Nanobody variants against a bacterial 2-amino-4-hydroxy-6-hydroxymethyldihydropteridine pyrophosphokinase

The surface this nanobody covers is one face of a helix and the strand running beside it. The helix presents a histidine among mostly nonpolar side chains, while the strand offers an arginine, several aliphatic residues and its own backbone. Both belong to the target, bacterial 2-amino-4-hydroxy-6-hydroxymethyldihydropteridine pyrophosphokinase, an enzyme of folate biosynthesis.

Target sequence: MWRTHASRCASRTSCSTAPSTTPRSSWSARVAERAFVALGSNLGDRRAYLHAARIALTLLPSTRLIAVSSVEETAPLGAMTQPPYLNQMVVLDTTMAPESLLAALHVIERTQGRVRGVRWGARTIDLDLVRYGDRRIHTRSLTLPHPGLATRAFWQRELAELARALDAAA

Starting nanobody (VHH, 118 residues): QVQLQESGGGLVQPGGSLRLSCAASGFIFSDDYLSWVRQAPGEGREWVSSIEWDSGDTYYADSVKGRFTIARDNVKNTLYLLMDSLKSDDTAVYYCARLDSVGSIDSWGQGTQVTVSS

A model of the two together, with the target as the first chain:
């Protein structure tokens, strides 16, 4: 049943077909930026939490989801004191300011039941703003690019995957 | 292009049940998701449930898990939401939406009102 339809879409690298065909002509003086957001989940139905987060991102004002990386599992380290994470990075096309976008990400985390007190900091969903266009920001509330980008290999892999996907769509 | 038409909303007492339908016209790709999204008065839109069209894999928000069931009929191109054990918090306009393979919403229905009131 479900397996036969996947081949039409899966035969293309980006089943995300073309970018939006309807440009935002009414706000041509405003420039949309590409924001890179990292999603992570290590509690409960991890794929469902990633799915819910992607939908919540598409519901943000003036924001469109334009690319996603593969979902990647990072194995637990050491004594296996935490469950493994599923990770995915996405690209948004947005006119939201970086600070407003960060605030919205925090609202999504709270809304999706970021469960406090569940074993050892396990997370239903984490959302991190990794990059916002070419901006470099250093404020009390926001550092861009995200400091973890230099050390988190899975983010580097996911960014590389997204760069290829965006180039292929161009 | 997909066109979506919801039906089946209404007034129901707490603990009651409803079945919503969404007729889809147009082509649905195998890894598209069809989803239910609701909006209560004075609130933002809240995702309720999704189904991946080909695989039939289902996803539920924690607030409805165990009470709502999403289903689809590939032959009739119809999406359903079976709602049981309804609560006043479930009062909202329910929209059918299609997400493309990257998760962008590209089609909405007009919505159907569900009111849970004693």
């Amino acid at each position: 049943m479900w397996r036969t339809h996947a081949s039409r879409c899966a035969s293309r690298t980006s089943c995300s077909t073309a970018p939006s065909t309807t440009p935002r002509s009414s706000w041509s003086a405003r420039v949309a930026e590409r924001a890179f957001v990292a999603l992570g989940s290590n509690l409960g139905d991890r794929r469902a939490y990633l799915h819910a987060a992607r939908i919540a991102l598409t519901l943000l004002p003036s924001t469109r989801l334009i690319a996603v990386s593969s979902v990647e599992e990072t194995a637990p380290l050491g004594a296996m004191t935490q469950p493994p994470y599923l990770n995915q990075m996405v690209v948004l096309d947005t006119t939201m300011a970086p600070e407003s976008l960060l605030a919205a990400l925090h609202v999504i985390e709270r809304t999706q039941g970021r469960v406090r007190g569940v074993r050892w900091g396990a997370r239903t969903i984490d959302l991190d703003l990794v990059r916002y266009g070419d901006r470099r920001i250093h404020t009390r509330s926001l550092t861009l690019p995200h400091p973890g980008l230099a050390t988190r290999a899975f983010w580097q892999r996911e960014l590389a995957e997204l760069a290829r996907a965006l180039d292929a769509a161009a | 292009q997909v066109q979506l038409q919801e039906s089946g909303g209404g007034l129901v007492q707490p603990g009651g049940s409803l079945r919503l339908s969404c007729a889809a016209s147009g082509f649905i790709f195998s890894d598209d998701y069809l989803s239910w999204v609701r909006q209560a008065p004075g609130e933002g839109r809240e995702w309720v449930s999704s189904i991946e069209w080909d695989s039939g894999d289902t996803y539920y928000a924690d607030s409805v898990k165990g009470r709502f069931t999403i289903a689809r009929d590939n032959v009739k191109n119809t999406l359903y939401l079976l709602m049981d054990s309804l609560k006043s918090d479930d009062t909202a306009v329910y929209y059918c939406a299609r997400l493309d393979s990257v998760g962008s919403i590209d089609s909405w229905g007009q919505g159907t009102q569900v009111t849970v009131s004693s």

Numbering is sequential along each chain and follows no antibody scheme. All structures and effects on binding here are a prediction model's estimates, and none is measured.

In the starting design, the binder's Tyr33, Trp47, Ser50 and Tyr59 surround target His51, with Ser50 hydrogen bonding to it. Binder Trp47 and Leu99 meet target Ile55, binder Arg45, Ile105 and Trp108 gather around target Leu59, and binder Asp62 hydrogen bonds to target Tyr49. Every mutation below is in the binder, and each mutant is compared with the parent, meaning the best design up to that point.

1. The mutation p.Ser104Asp changes a CDR3 serine that only grazes target Thr58, Arg64 and Leu65. With it, the binder is predicted to hold the target far more firmly, and this mutant becomes the parent. Asp104 settles against all three residues and hydrogen bonds to the backbone of Leu65. The likely reason is reach: aspartate extends farther than serine and can bring an acceptor oxygen up to the strand.

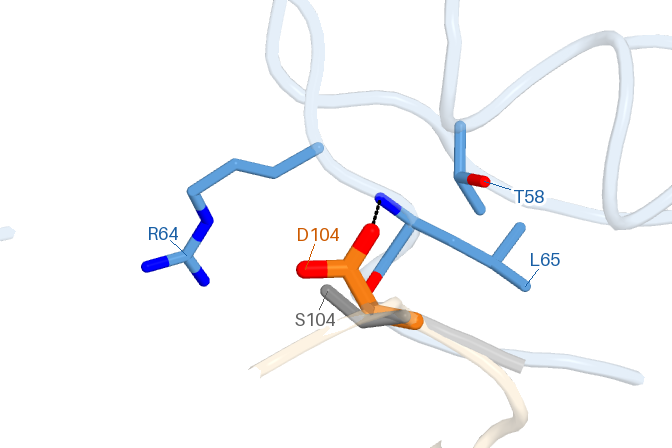
The p.Ser104Asp site with target Thr58, Arg64 and Leu65, showing the old side chain in gray, the new one in orange and target residues in blue. Only one of the repeated predictions is pictured each time, with dashes for its possible hydrogen bonds; some don't hold up in repeat predictions, and the text doesn't count them.

2. Next door, p.Gly103Asn puts a side chain on a glycine that has only glancing contact with target Thr58 and Leu65. As modeled, it appears to impair binding severely, so the parent stays. Asn103 rests against target Arg54 and hydrogen bonds to it, and the binder moves. Binder Val102 also gains contact with target Leu65 and Val68, and binder Asp104 forms a salt bridge with target Arg64. Added contacts need not mean a better fit, and glycine's small size or backbone freedom may be worth more here.

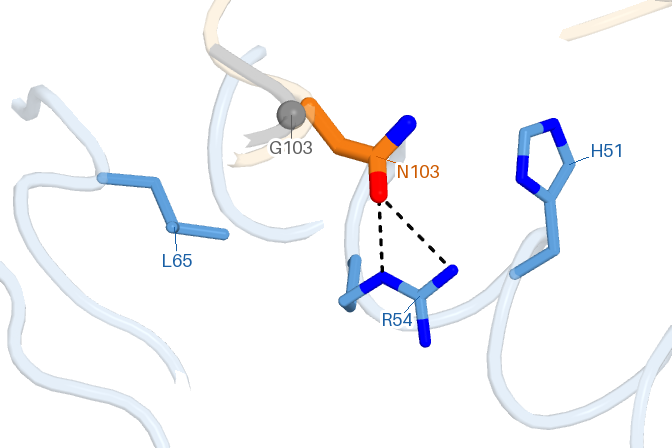
The p.Gly103Asn site with target His51, Arg54 and Leu65.

3. In p.Asp104Thr, threonine replaces the aspartate that lies against target Thr58, Arg64 and Leu65 and bonds to the strand backbone. Predicted affinity stands far below that of the parent, which keeps Asp104. The mutant cannot be placed reliably on the target, so there are no new contacts to read. Threonine's hydroxyl reaches no farther than serine's, and it plausibly falls short of the backbone.

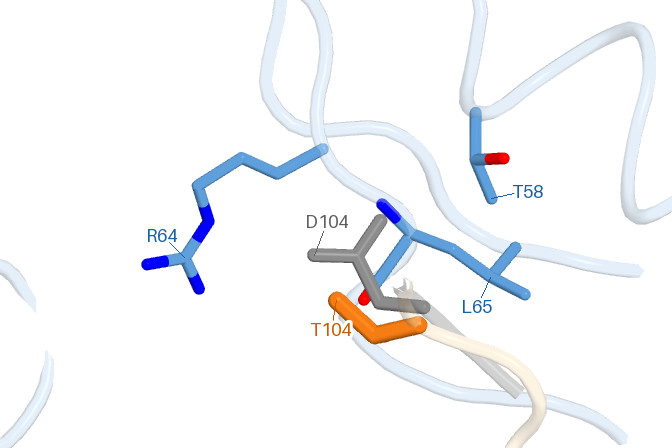
The p.Asp104Thr mutant laid onto the parent's pose, with target Thr58, Arg64 and Leu65.

4. The mutation p.Val102Tyr enlarges a CDR3 valine that brushes target Leu65, Ile66 and Val68. The binder is expected to hold the target much less firmly, and the mutation is dropped. No dependable bound arrangement emerges. One possibility is that the aromatic ring needs more room than the loop has beside the strand, since light contact does not necessarily mean empty space.

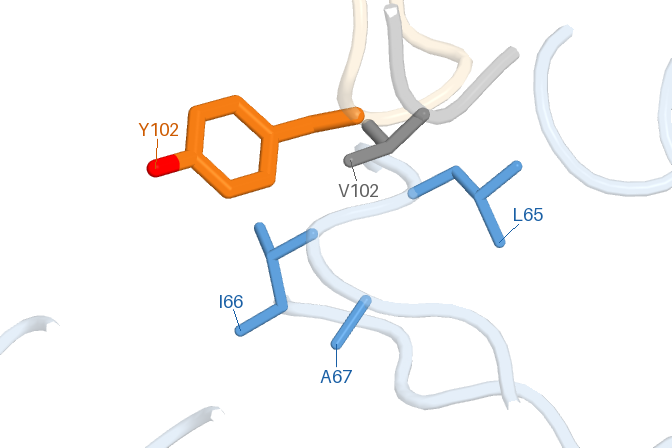
The p.Val102Tyr mutant laid onto the parent's pose, with target Leu65, Ile66 and Ala67.

5. What is modeled here is p.Leu34Met, at a CDR1 position with no lasting contact with the target. It appears to enhance binding and joins Asp104 in the parent. Met34 also stays off the target, but binder Arg45 gains a hydrogen bond to the backbone of target Leu59, and binder Asp104 gains a salt bridge to target Arg64. This position usually faces the nanobody core, so flexible methionine may adjust how the binding face is supported.

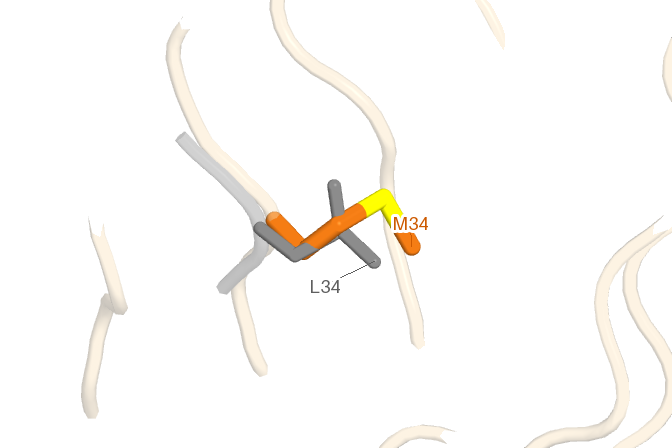
The p.Leu34Met site, with no target residue near enough to draw.

6. On this parent, p.Val102Tyr replaces a valine that now sits against target Ile66. Computed affinity stands far below the parent's, so valine stays. Again the model finds no trustworthy placement, which suggests that Met34 does nothing to make room for the ring.

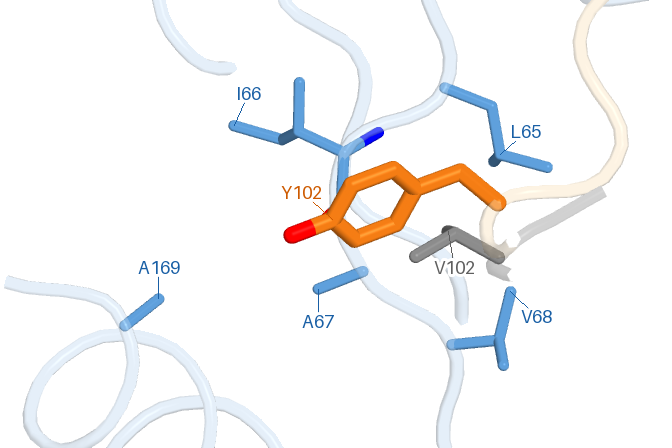
The p.Val102Tyr mutant laid onto the parent's pose, with target Leu65, Ile66, Ala67, Val68 and Ala169.

7. The mutation p.Asp54Gly removes a CDR2 side chain that makes no consistent contact with the target. The binder is predicted to hold the target about as firmly as before, and the parent is retained. Gly54 is likewise out of contact. Elsewhere, binder Tyr59 picks up target Arg47 while binder Val37 loses touch with target Leu59. These changes may offset each other, or both may matter little.

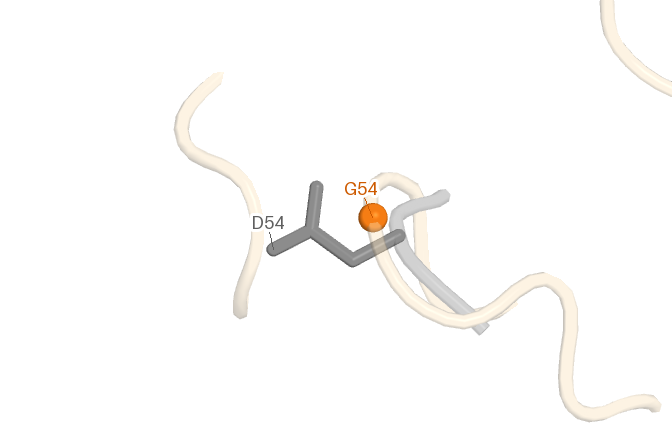
The p.Asp54Gly site, with no target residue near enough to draw.

8. In CDR1, p.Phe29Ser exchanges a phenylalanine that does not engage the target for a small polar residue. In the model it appears to enhance binding, and it is carried forward with Met34 and Asp104. Ser29 does not engage the target either, although binder Tyr59 gains contact with target Arg47. That contact also appears in mutant 7 without a net benefit, so the contacts do not fully explain the result. An indirect effect through the shape of CDR1 is possible.

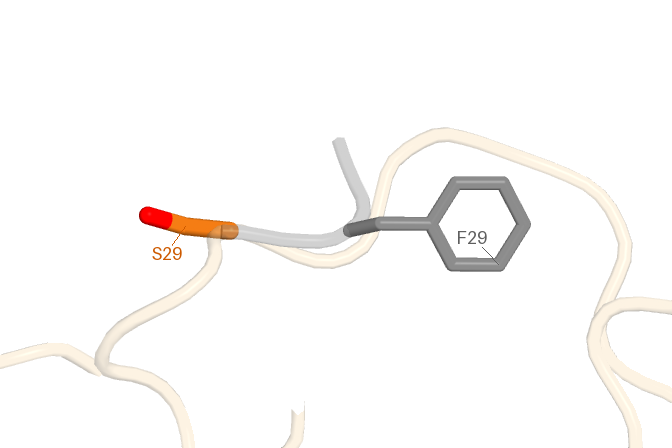
The p.Phe29Ser site, with the earlier binder laid onto the mutant's pose and no target residue near enough to draw.

9. The mutation p.Ile105Leu moves the branch point of a CDR3 side chain that leans on target Leu59. Predicted affinity falls far below that of the parent, so Ile105 stays. Leu105 touches target Thr58 and Leu59, but the binder is repositioned, and its Lys65 forms a salt bridge with target Asp45. Isoleucine's branching close to the backbone may help set the loop's shape in a way that an equally hydrophobic isomer cannot.

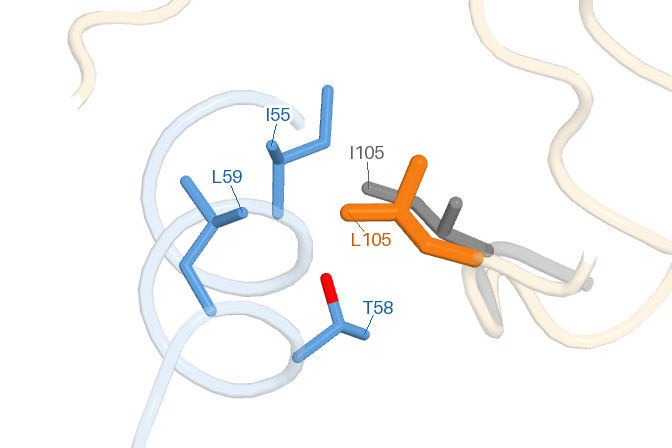
The p.Ile105Leu site with target Ile55, Thr58 and Leu59.

10. In CDR2, p.Ser50Leu replaces the serine that touches target His51 and hydrogen bonds to it. With leucine, the binder is expected to hold the target far less firmly, and the parent is unchanged. The complex is too uncertain to assign contacts. Leucine's side chain cannot make the hydrogen bond, and it probably crowds a histidine already flanked by the binder's aromatic rings.

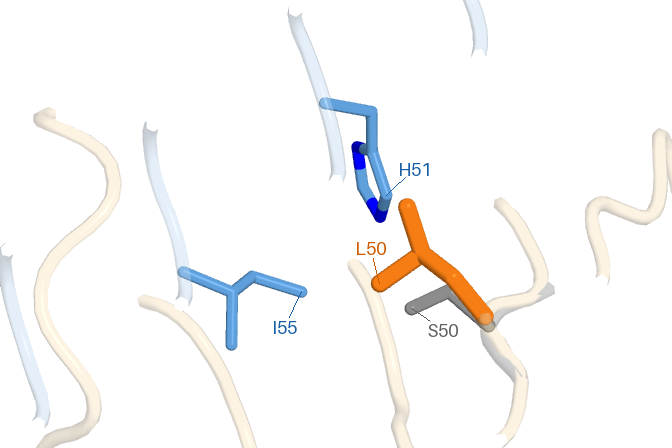
The p.Ser50Leu mutant laid onto the parent's pose, with target His51 and Ile55.

11. The case modeled here is p.Ser50His, which puts a polar ring in place of that same partner of target His51. It appears to impair predicted binding greatly, and serine is kept. No reliable binding mode is found. Histidine can form hydrogen bonds yet fares as leucine does, so excess size is the simplest explanation for both.

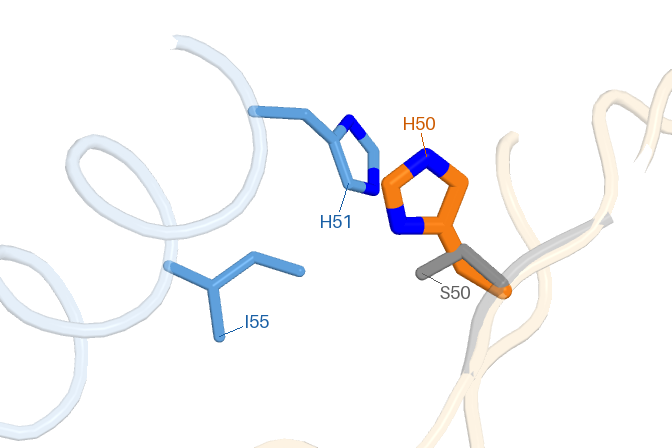
The p.Ser50His mutant laid onto the parent's pose, with target His51 and Ile55.

12. The mutation p.Asp104Asn neutralizes the residue that lies against target Arg64 and Leu65, with a salt bridge to the first and a hydrogen bond to the backbone of the second. Computed affinity stands roughly level with that of the parent, which keeps aspartate. Asn104 preserves the packing and the backbone bond but gives up the salt bridge. As the binder shifts, its Lys65 pairs with target Asp45, its Val102 meets target Leu65, and its Ile105 leaves target Leu59. Shape and the backbone bond therefore seem more important than charge, although the new contacts could be compensating.

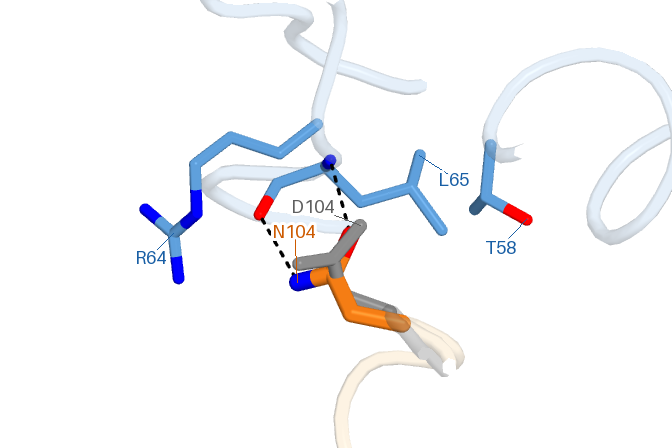
The p.Asp104Asn site with target Thr58, Arg64 and Leu65.

13. With Ser29 now in the parent, p.Val102Tyr again replaces the valine resting on target Ile66. The binder is predicted to hold the target much less firmly, and the mutation is not kept. Its position on the target is once more unresolved. The same result on different parents points to a local problem with tyrosine, most likely its bulk.

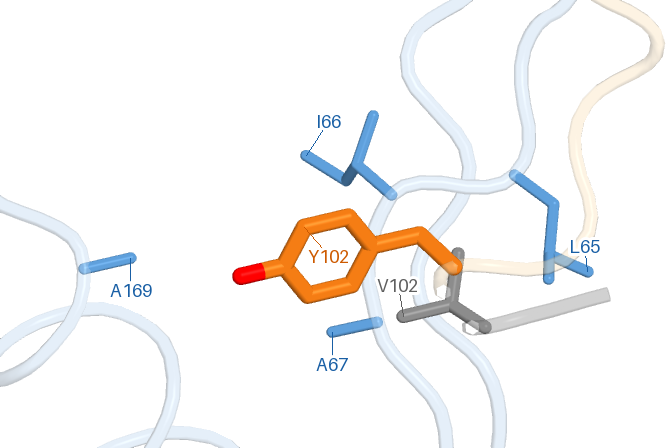
The p.Val102Tyr site with target Leu65, Ile66, Ala67 and Ala169.

14. In CDR3, p.Leu99Phe puts an aromatic ring where leucine contacts target Ile55. As modeled, it appears to impair binding sharply, so Leu99 remains. Phe99 still reaches Ile55, but the binder sits differently: its Tyr59 loses target Arg47, and its Asp62 loses the hydrogen bond to target Tyr49. The larger, stiffer side chain may lever the binder away from that end of the helix.

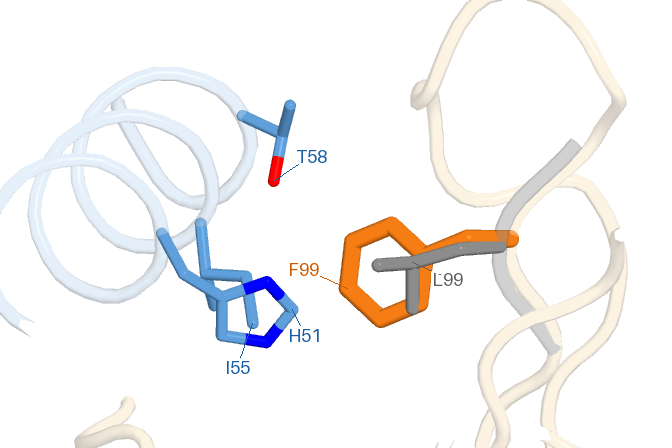
The p.Leu99Phe site with target His51, Ile55 and Thr58.

15. The mutation p.Gly103Val adds a branched nonpolar side chain where glycine skims target Thr58 and Leu65. Expected affinity stands far below the parent's, and glycine is retained. Val103 contacts target His51, Arg54 and Ile55, and the binder is displaced. As with asparagine, the side chain meets the helix, and making room for it probably spoils the fit of the loop.

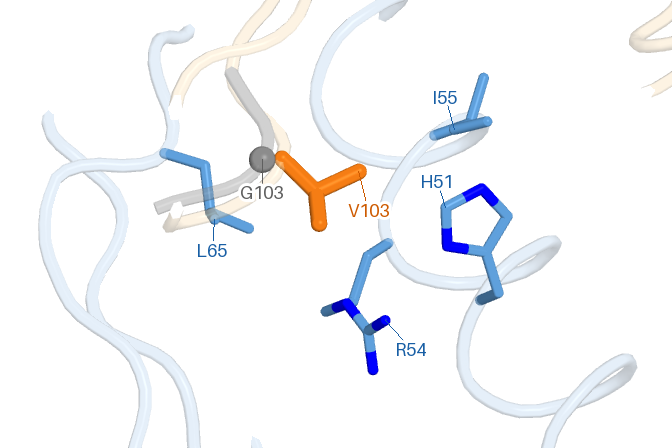
The p.Gly103Val site with target His51, Arg54, Ile55 and Leu65.

16. In p.Asp104Tyr, a large aromatic residue replaces the aspartate that pairs with target Arg64 and bonds to the backbone of target Leu65. The binder's predicted hold on the target is far weaker, so the parent stays. The model settles on no convincing complex. Tyrosine is presumably too long to put its hydroxyl where aspartate and asparagine put an oxygen, just as serine and threonine seem too short.

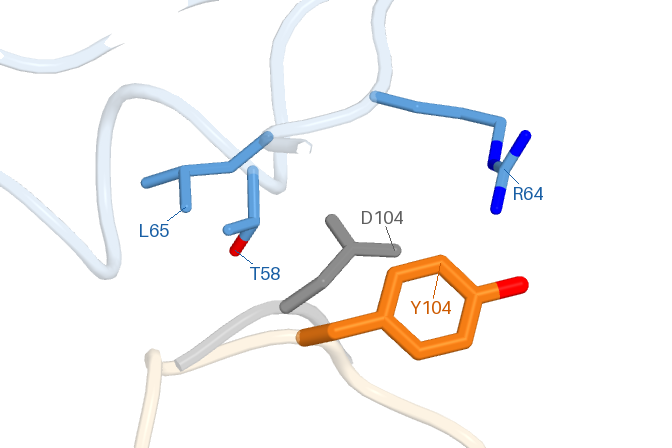
The p.Asp104Tyr mutant laid onto the parent's pose, with target Thr58, Arg64 and Leu65.

17. Modeled next is p.Gly103Trp, which places the largest side chain at the glycine lying lightly against target Thr58 and Leu65. It appears to impair predicted binding heavily and is discarded. No bound geometry is certain enough to interpret. With polar, aliphatic and aromatic replacements all faring poorly, the position probably has little room or needs a backbone conformation that favors glycine.

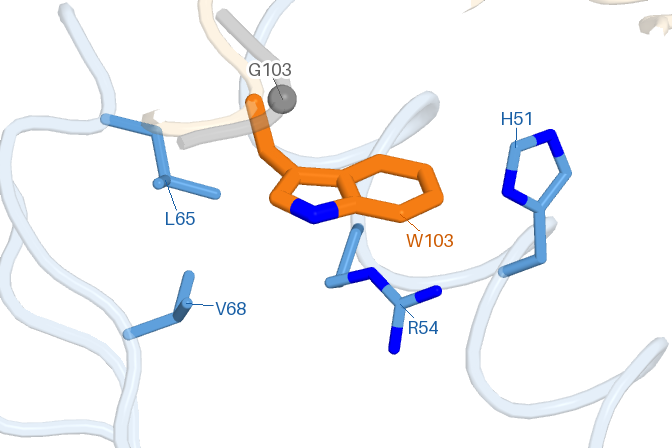
The p.Gly103Trp mutant laid onto the parent's pose, with target His51, Arg54, Leu65 and Val68.

18. The mutation p.Val102Ala trims the valine that contacts target Ile66 down to a methyl group. Computed affinity stands far below that of the parent, which keeps valine. This mutant also lacks a reliable placement. Bulk cannot be the whole story at this position: alanine may be too small to cover Ile66 or steady the loop, while tyrosine may be too large to fit.

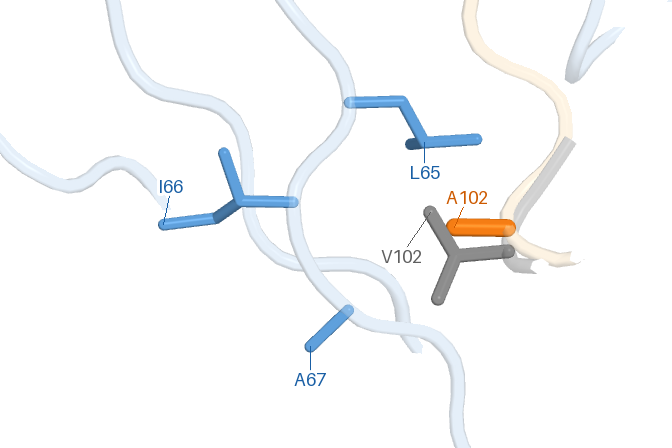
The p.Val102Ala mutant laid onto the parent's pose, with target Leu65, Ile66 and Ala67.

The best design overall is mutant 8, which carries p.Phe29Ser + p.Leu34Met + p.Ser104Asp. It is predicted to bind far better than the starting design, and its interface is modeled with confidence.

Final sequence: QVQLQESGGGLVQPGGSLRLSCAASGFISSDDYMSWVRQAPGEGREWVSSIEWDSGDTYYADSVKGRFTIARDNVKNTLYLLMDSLKSDDTAVYYCARLDSVGDIDSWGQGTQVTVSS

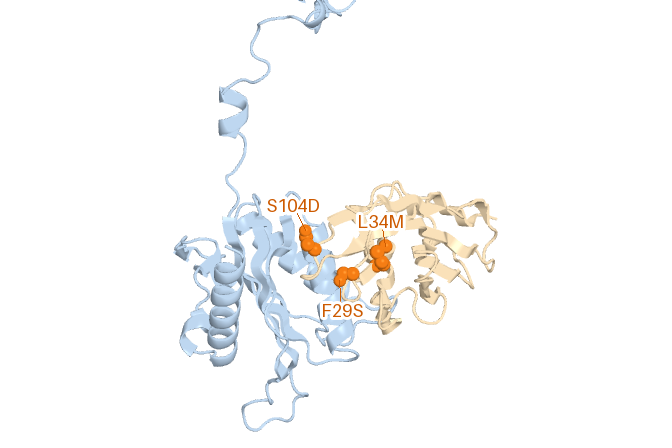
The whole final complex, with the target in pale blue, the binder in pale orange and the side chains from p.Phe29Ser + p.Leu34Met + p.Ser104Asp as orange spheres.

Along the target's helix, the predictions favor a closely fitted, largely nonpolar surface. Target His51 is enclosed by binder Tyr33, Trp47 and Tyr59, with a small hydrogen-bonding serine at position 50. Target Ile55 is covered by binder Trp47 and Leu99, and target Leu59 by binder Arg45, Ile105 and Trp108, while binder Asp62 bonds to target Tyr49. Of these binder positions, only 50, 99 and 105 are varied here, so the others are supported by their modeled contacts alone.

Along the strand, the predictions favor a medium-sized aliphatic valine at binder position 102 against target Ile66, glycine at 103, and aspartate or asparagine at 104 to reach the backbone of target Leu65. Away from the interface, they favor Ser29 and Met34 in the binder, probably for indirect reasons. They argue against bulky residues at 50, phenylalanine at 99, a much larger or smaller residue at 102, adding a side chain at 103, short hydroxyl or large aromatic side chains at 104, and even the conservative change to leucine at 105.